# Designing a minibinder for RuvC

The target is the bacterial crossover junction endodeoxyribonuclease RuvC.

Target sequence: MRVLGIDPGSRTTGYGIVEISQGKVHHVDNGGISPSPSLPFAERLKQIYRGLQKLIEDHRPDAVAIENIFVAKNVKSSLILGHARGTAMLAASIAGVEVTEYSPREVKQAVVGTGNATKDQIQRMVKVMLSLPEVAFEDASDALAVAICHCNAESYNSKLKSALKKGTVKR

Starting minibinder: DEDDTTEHGQDMRFAARFFVALGQEFLDSPSQDVDSPAFRRLAMLARTFRDSGFFERRGPLAAAARRILRRLRRVAQ

Predicted structure:
């Protein structure tokens, strides 16, 4: 199962692609879509859409996972995030890929094991779980975390249970 | 050997501390639900540690992780 995780942002939409196979999550790709701030807002949304469309075409994910936005005190910032999120959902829907939403608490719980996990803890755990050579930048790490959360939420238990059975280590 | 001081070794020990603590929390829970997100996360970490060879390392943290793994496997039977 291949999952595209999306972290909508005001300047950068983060993305992360992982694949779960035989109870292990593997890194496929990550990055960001950062439209020029000099572009009209509608053109920035178009670039987010086109970037996500290309990612979906190139990687053929089985699922898209998006983190729920938190309503910020700044209404304008919240609306900008909402537009970016809506653009991402539209790109997935048009491509016929199912979208699942996760709260920040759900993502933290799935990746670190506590709903109060810090950004640093999430980034380091993503690095470990995906065997990355270095911590991915914040938006990409957050998007990868959302993708891992989806892998954890899916009913793939028979294969995960088999992965545990292969352990033969004794103290 | 068991105390890898590289960034990789430090990252493995970071994740192992969470594996041991959260594994113990799961094992102390009344339900021990193997279909839960908590169990699935522990299984994903265990796979990562197996592939990296962490369970074969010497030292108290690796030993604790092996004990947690054994107990989780018994629950999964």

All structures and binding changes here are computer predictions, not measurements.

## Around the rim of the interface

Problem: The first design substitutes R to M at position 66, L to F at 69 and R to N at 70. These helix 3 residues have no lasting target contact. What happens?

Solution: Predicted affinity is essentially unchanged, so the starting design stays. M66 and F69 only graze target V169, probably too lightly to matter.

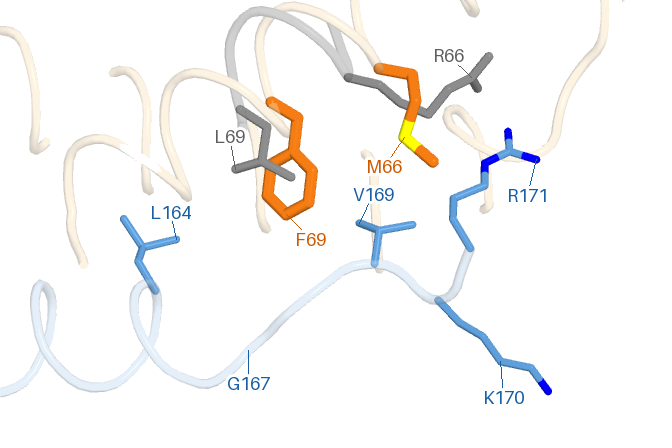
Binder substitutions R66M and L69F near target G167 and V169, with old side chains gray, new ones orange and target residues blue. Each close-up shows one of several predicted models, with close polar atoms joined by dashes; the description keeps to bonds found in a majority of the models.

Problem: Binder R40, in helix 2, lies against target N152 and hydrogen-bonds to its backbone. What follows from R to E at position 40, with A to N at the noncontacting position 43?

Solution: Predicted affinity falls sharply. E40 meets target S155 and forms a salt bridge with K159, which apparently cannot replace the hold on N152.

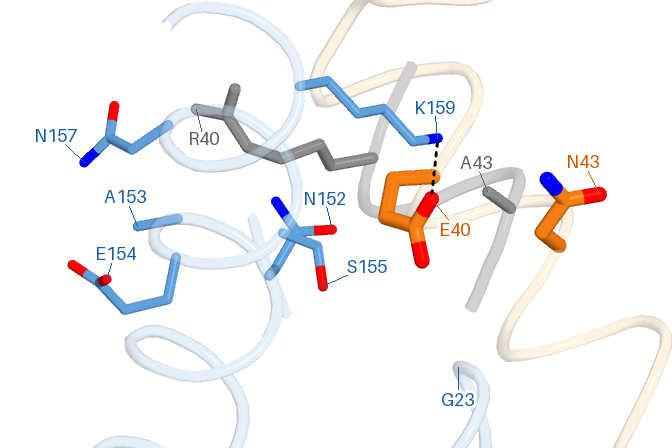
R40E and A43N near target N152, S155 and K159.

Problem: Binder E7, in helix 1, forms a salt bridge with target K127. How does E to K at position 7 fare, alongside F to Y at 55 and E to R at 56, two noncontacting loop sites?

Solution: The design is predicted to bind worse. K7 loses the bridge and sits near target R124, so positive charges may repel.

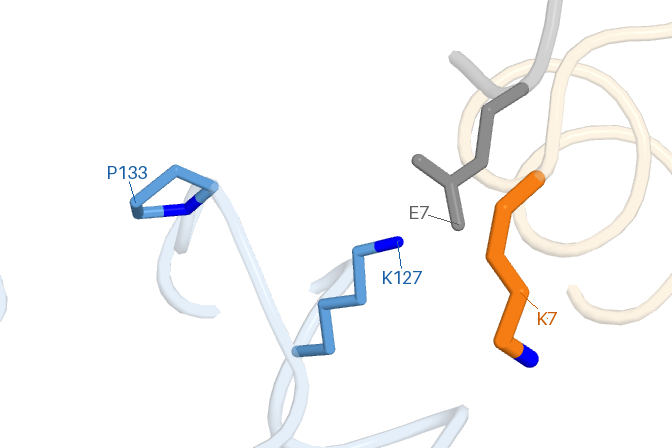
E7K near target K127 and P133.

Problem: Neither loop residue D35 nor A46 in helix 2 steadily touches the target. What about D to M at position 35 and A to Q at 46?

Solution: Predicted affinity falls. M35 gains contact with target Y156 and K159 while Q46 stays clear, so the contacts do not explain the loss.

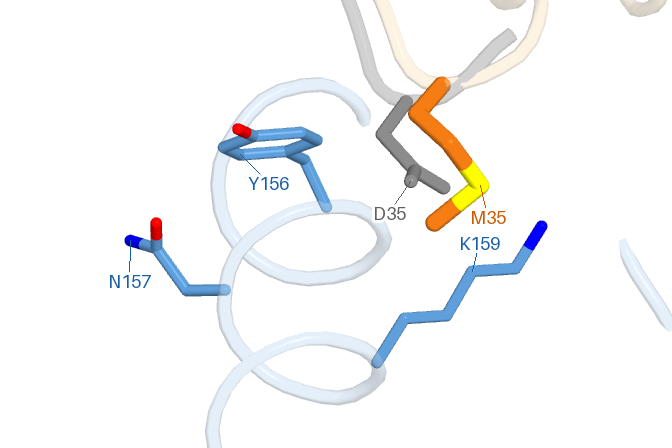
D35M near target Y156 and K159.

## Along helices 1 and 2

Problem: Binder F14 rests on target Q121, R124 and M125, binder R47 rests on target G23 and K24, and binder V34 is free. What comes of F to L at position 14, V to A at 34 and R to E at 47?

Solution: This design is predicted to bind worse. Of those partners, L14 keeps only R124, and E47 merely brushes target Q22 to K24. Reduced packing at either site could be responsible.

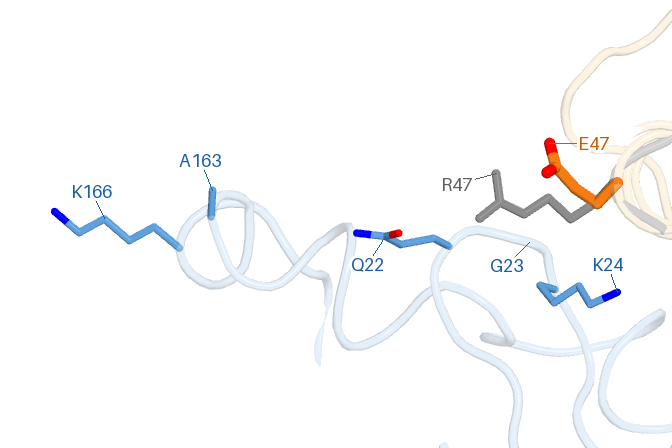
R47E near target Q22, G23 and K24.

Problem: Binder M44 sits against target V25, M129 and N152, while R73 in helix 3 makes no steady contact. How do M to Y at position 44 and R to H at 73 perform?

Solution: Predicted affinity drops steeply. Y44 adds target I20, L160 and a hydrogen bond to the C151 backbone, and H73 reaches target L164 and G167. These gains leave the drop unexplained, though a rigid ring may fit poorly where flexible methionine sat.

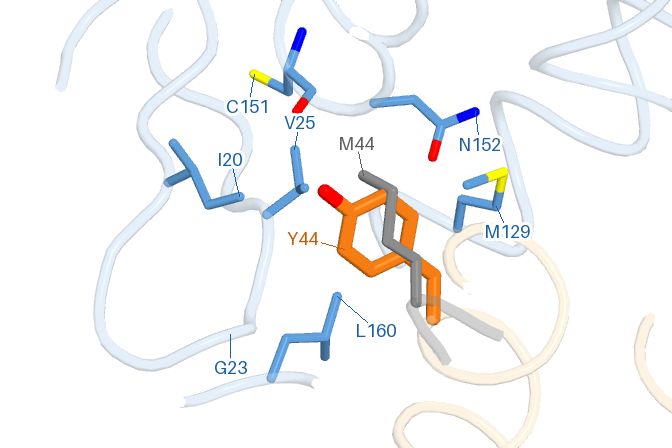
M44Y among target I20, V25, M129, C151 and N152.

Problem: Binder M12 leans on target V128, whereas D35 and A43 lack steady partners. What is the effect of M to N at position 12, D to N at 35 and A to S at 43?

Solution: The design is predicted to bind much worse, and its placement on the target is uncertain. Putting a polar group beside hydrophobic V128 may contribute.

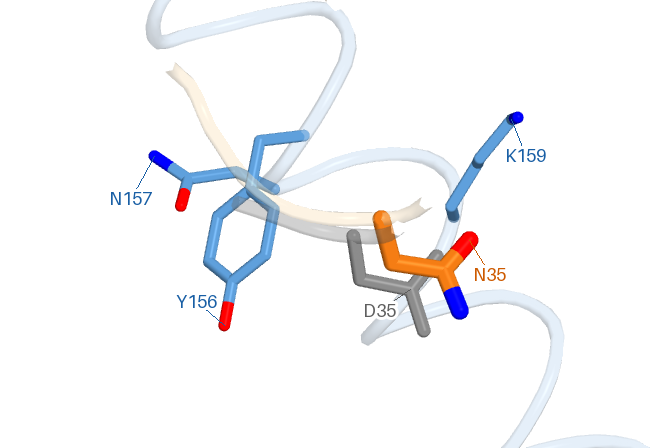
D35N near target Y156, N157 and K159.

Problem: Binder R41 lies across target A110, V112 and G113 and makes a backbone hydrogen bond with N152. Where does R to A at position 41 lead, together with F to K at the noncontacting position 55?

Solution: Predicted affinity falls a long way, and no reliable complex emerges. Alanine may be too small to cover this stretch of the target.

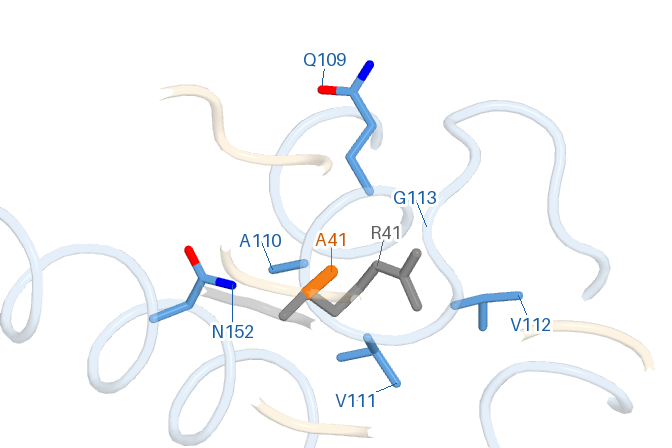
R41A near target A110, V112 and G113.

Problem: What if the residue facing target V25, M129 and N152 changes from M to N at position 44, with R to E at the noncontacting position 67?

Solution: The result is predicted to bind much worse. N44 hardly reaches those partners, suggesting that a short polar side chain leaves this largely hydrophobic site underfilled.

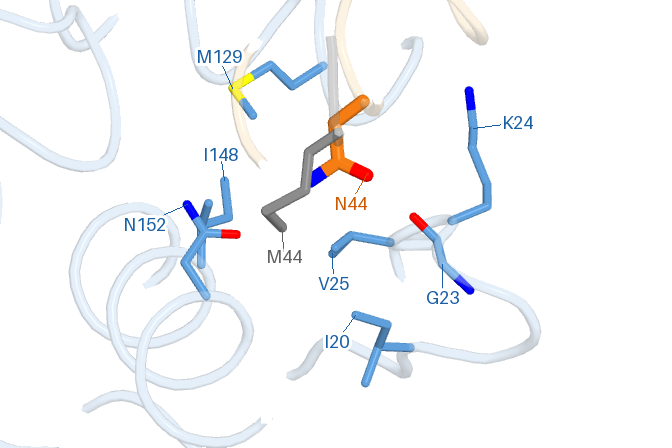
M44N near target V25, M129 and N152.

## Facing K127 and K24

Problem: Binder E7 pairs with target K127, D11 bridges target R124 and K127 while touching V128, and L45 skims target M125 and M129. What results from E to A at position 7, D to E at 11 and L to I at 45?

Solution: Predicted affinity falls heavily, with no trustworthy binding arrangement. Removing one acid and lengthening the other may disrupt the salt bridges, although I45 could share the blame.

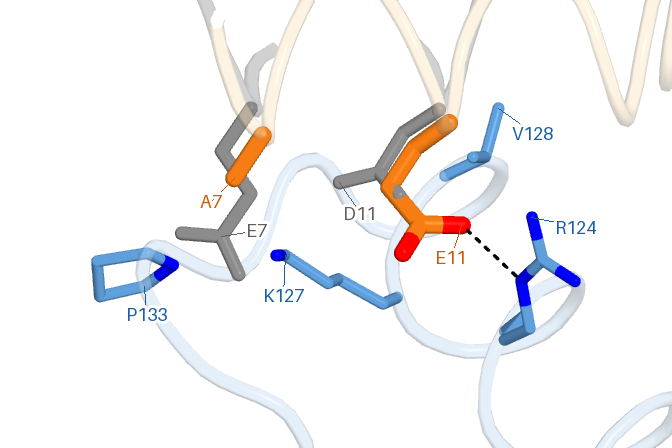
D11E and E7A near target R124, K127 and V128.

Problem: Binder D51 forms a salt bridge with target K24, while F39 and R66 have no steady contacts. How does a design with F to M at position 39, D to I at 51 and R to T at 66 compare?

Solution: It is predicted to bind worse. I51 still touches K24 but cannot pair with its charge, a plausible cost.

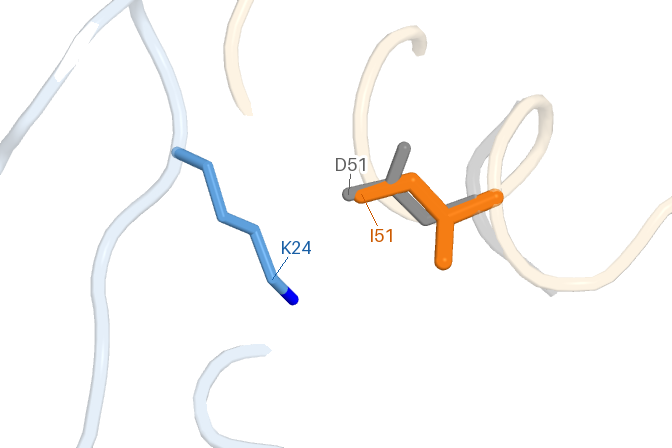
D51I beside target K24.

Problem: The partner of target K127 changes from E to D at position 7, and the free loop site from D to H at 35. Which way does the prediction move?

Solution: Predicted affinity falls. H35 finds no steady partner and D7 scarcely reaches K127, suggesting that length matters as well as charge.

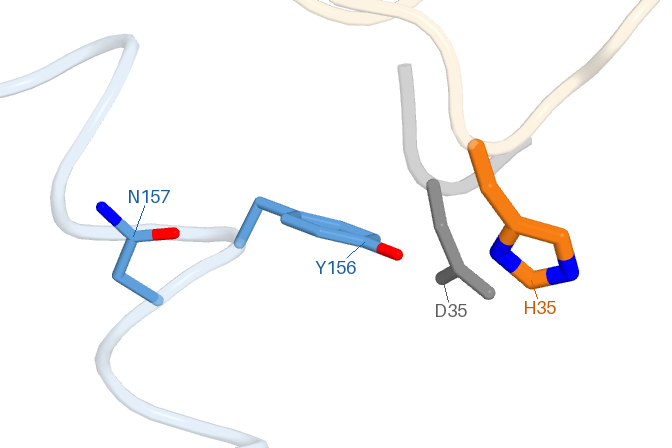
D35H near target Y156 and N157.

## Around V112 and M129

Problem: Binder R41 covers target A110, V112 and G113, M44 meets target V25, M129 and N152, and A43 is free. What follows from R to A at position 41, A to S at 43 and M to F at 44?

Solution: The design is predicted to bind far worse and cannot be placed reliably. Both a small residue at 41 and a ring at 44 have accompanied earlier losses, so either could be the cause.

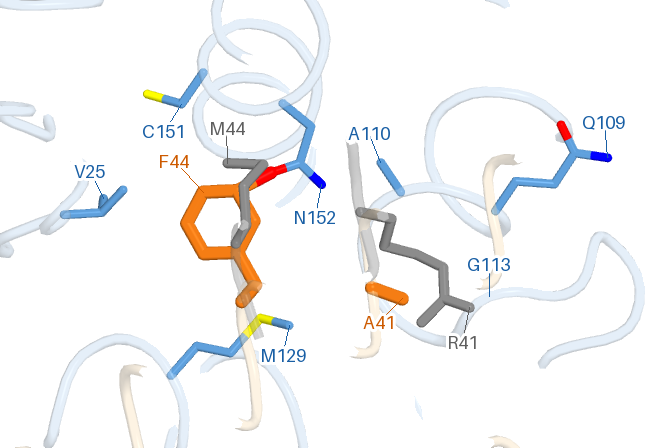
M44F and R41A near target V25, A110, G113 and M129.

Problem: Besides R41 on target A110, V112 and G113, the binder has T48 on target V128 and the unengaged R73. What happens with R to H at position 41, T to I at 48 and R to L at 73?

Solution: Predicted affinity rises, making this the best design so far, and all three substitutions carry forward. H41 hydrogen-bonds to the backbone of target V111 and V112 while still covering G113. I48 meets target M129, and L73 settles against target L160, K161 and L164. Backbone bonding and hydrophobic packing may both help, but their shares cannot be separated.

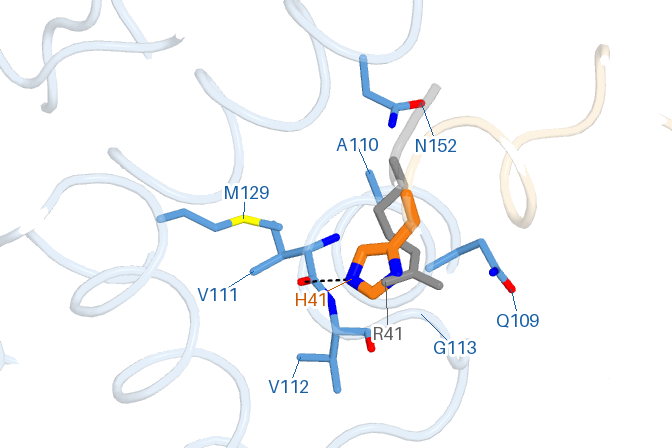
R41H near target V111, V112 and G113.

Problem: In the best design so far, L22 touches target G113 and I48 touches target M129. What do L to R at position 22 and I to V at 48 do?

Solution: The design is predicted to bind better, and both substitutions are kept. R22 retains G113, while the smaller V48 contacts both target V128 and M129, perhaps a closer fit. Binder R50 also no longer lies near the like charge of target K24. Neither substitution is tested alone.

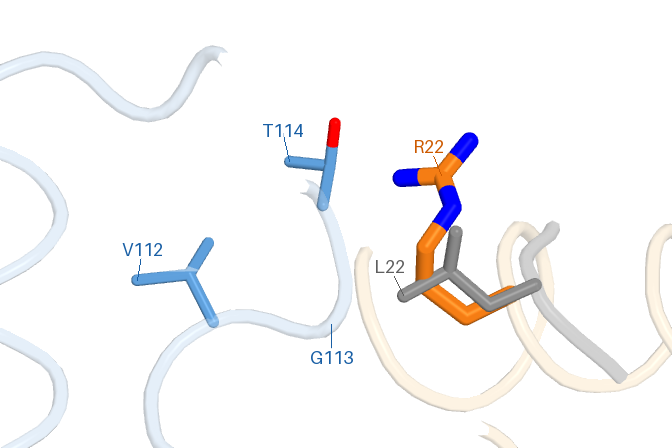
L22R near target V112, G113 and T114.

Problem: Binder E7 pairs with target K127, F18 rests on target V112, Q121 and M125, and F39 now lacks a steady partner. How do E to H at position 7, F to W at 18 and F to L at 39 fare?

Solution: Predicted affinity falls far below that of the best design so far. H7 loses the salt bridge. W18 keeps the same partners, but binder A15 loses target M125, so the larger ring may push the helix away.

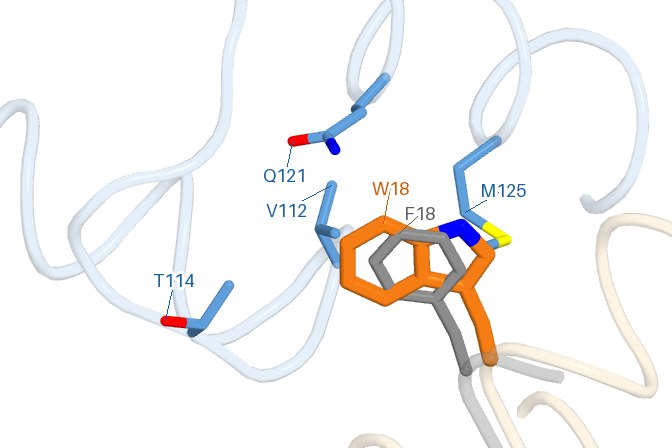
F18W near target V112, Q121 and M125.

Problem: Binder M44 now contacts target M129, C151 and N152, L45 contacts target M129, and R50 hydrogen-bonds to the target A163 backbone. What comes of M to N at position 44, L to V at 45 and R to K at 50?

Solution: This design is predicted to bind worse. N44 and V45 only brush M129, K50 loses A163, and binder R40 loses a hydrogen bond to target N152. The shorter side chains probably loosen helix 2's fit.

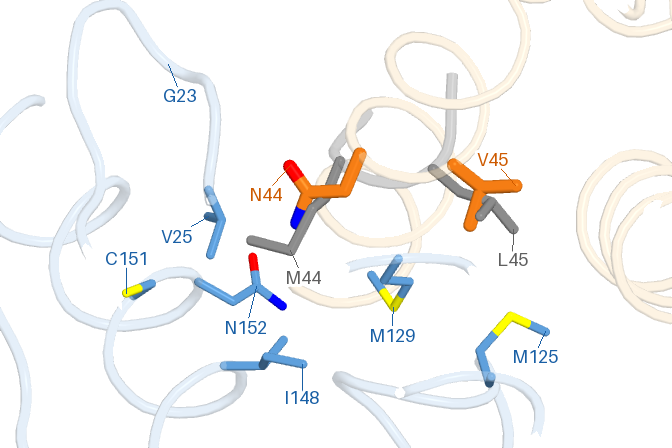
M44N and L45V near target M129, C151 and N152.

## What RuvC wants from a binder

The best design overall carries R22, H41, V48 and L73. It is predicted to bind much better than the start, with a confidently modelled interface.

Final sequence: DEDDTTEHGQDMRFAARFFVARGQEFLDSPSQDVDSPAFRHLAMLARVFRDSGFFERRGPLAAAARRILRRLLRVAQ

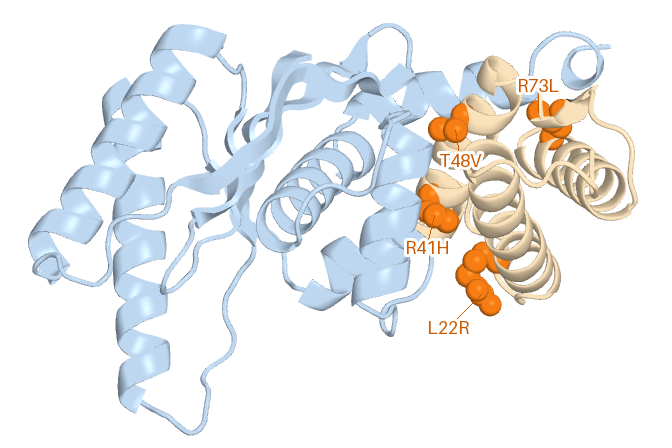
The final complex, with the target pale blue, the binder pale orange and side chains that differ from the start as orange spheres.

Because substitutions come in groups, lessons about single positions remain inferences. In helix 1, the predictions favor E7 and D11 opposite target K127 and R124, with F14, A15 and F18 around target M125.

In helix 2, they favor R40 against target N152, H41 bonding to the backbone around target V112, and the hydrophobic M44, L45 and V48 on target M129. R47 beside target G23 and an acid at 51 facing target K24 complete this face. In helix 3, L69 and L73 cover target L164.

The predictions argue against shortening, neutralizing or reversing the acid at 7, and against an acid at 40, alanine at 41, or asparagine or an aromatic ring at 44. They also favor leaving D35 alone, though its contacts do not show why. Extra contacts alone do not ensure higher predicted affinity.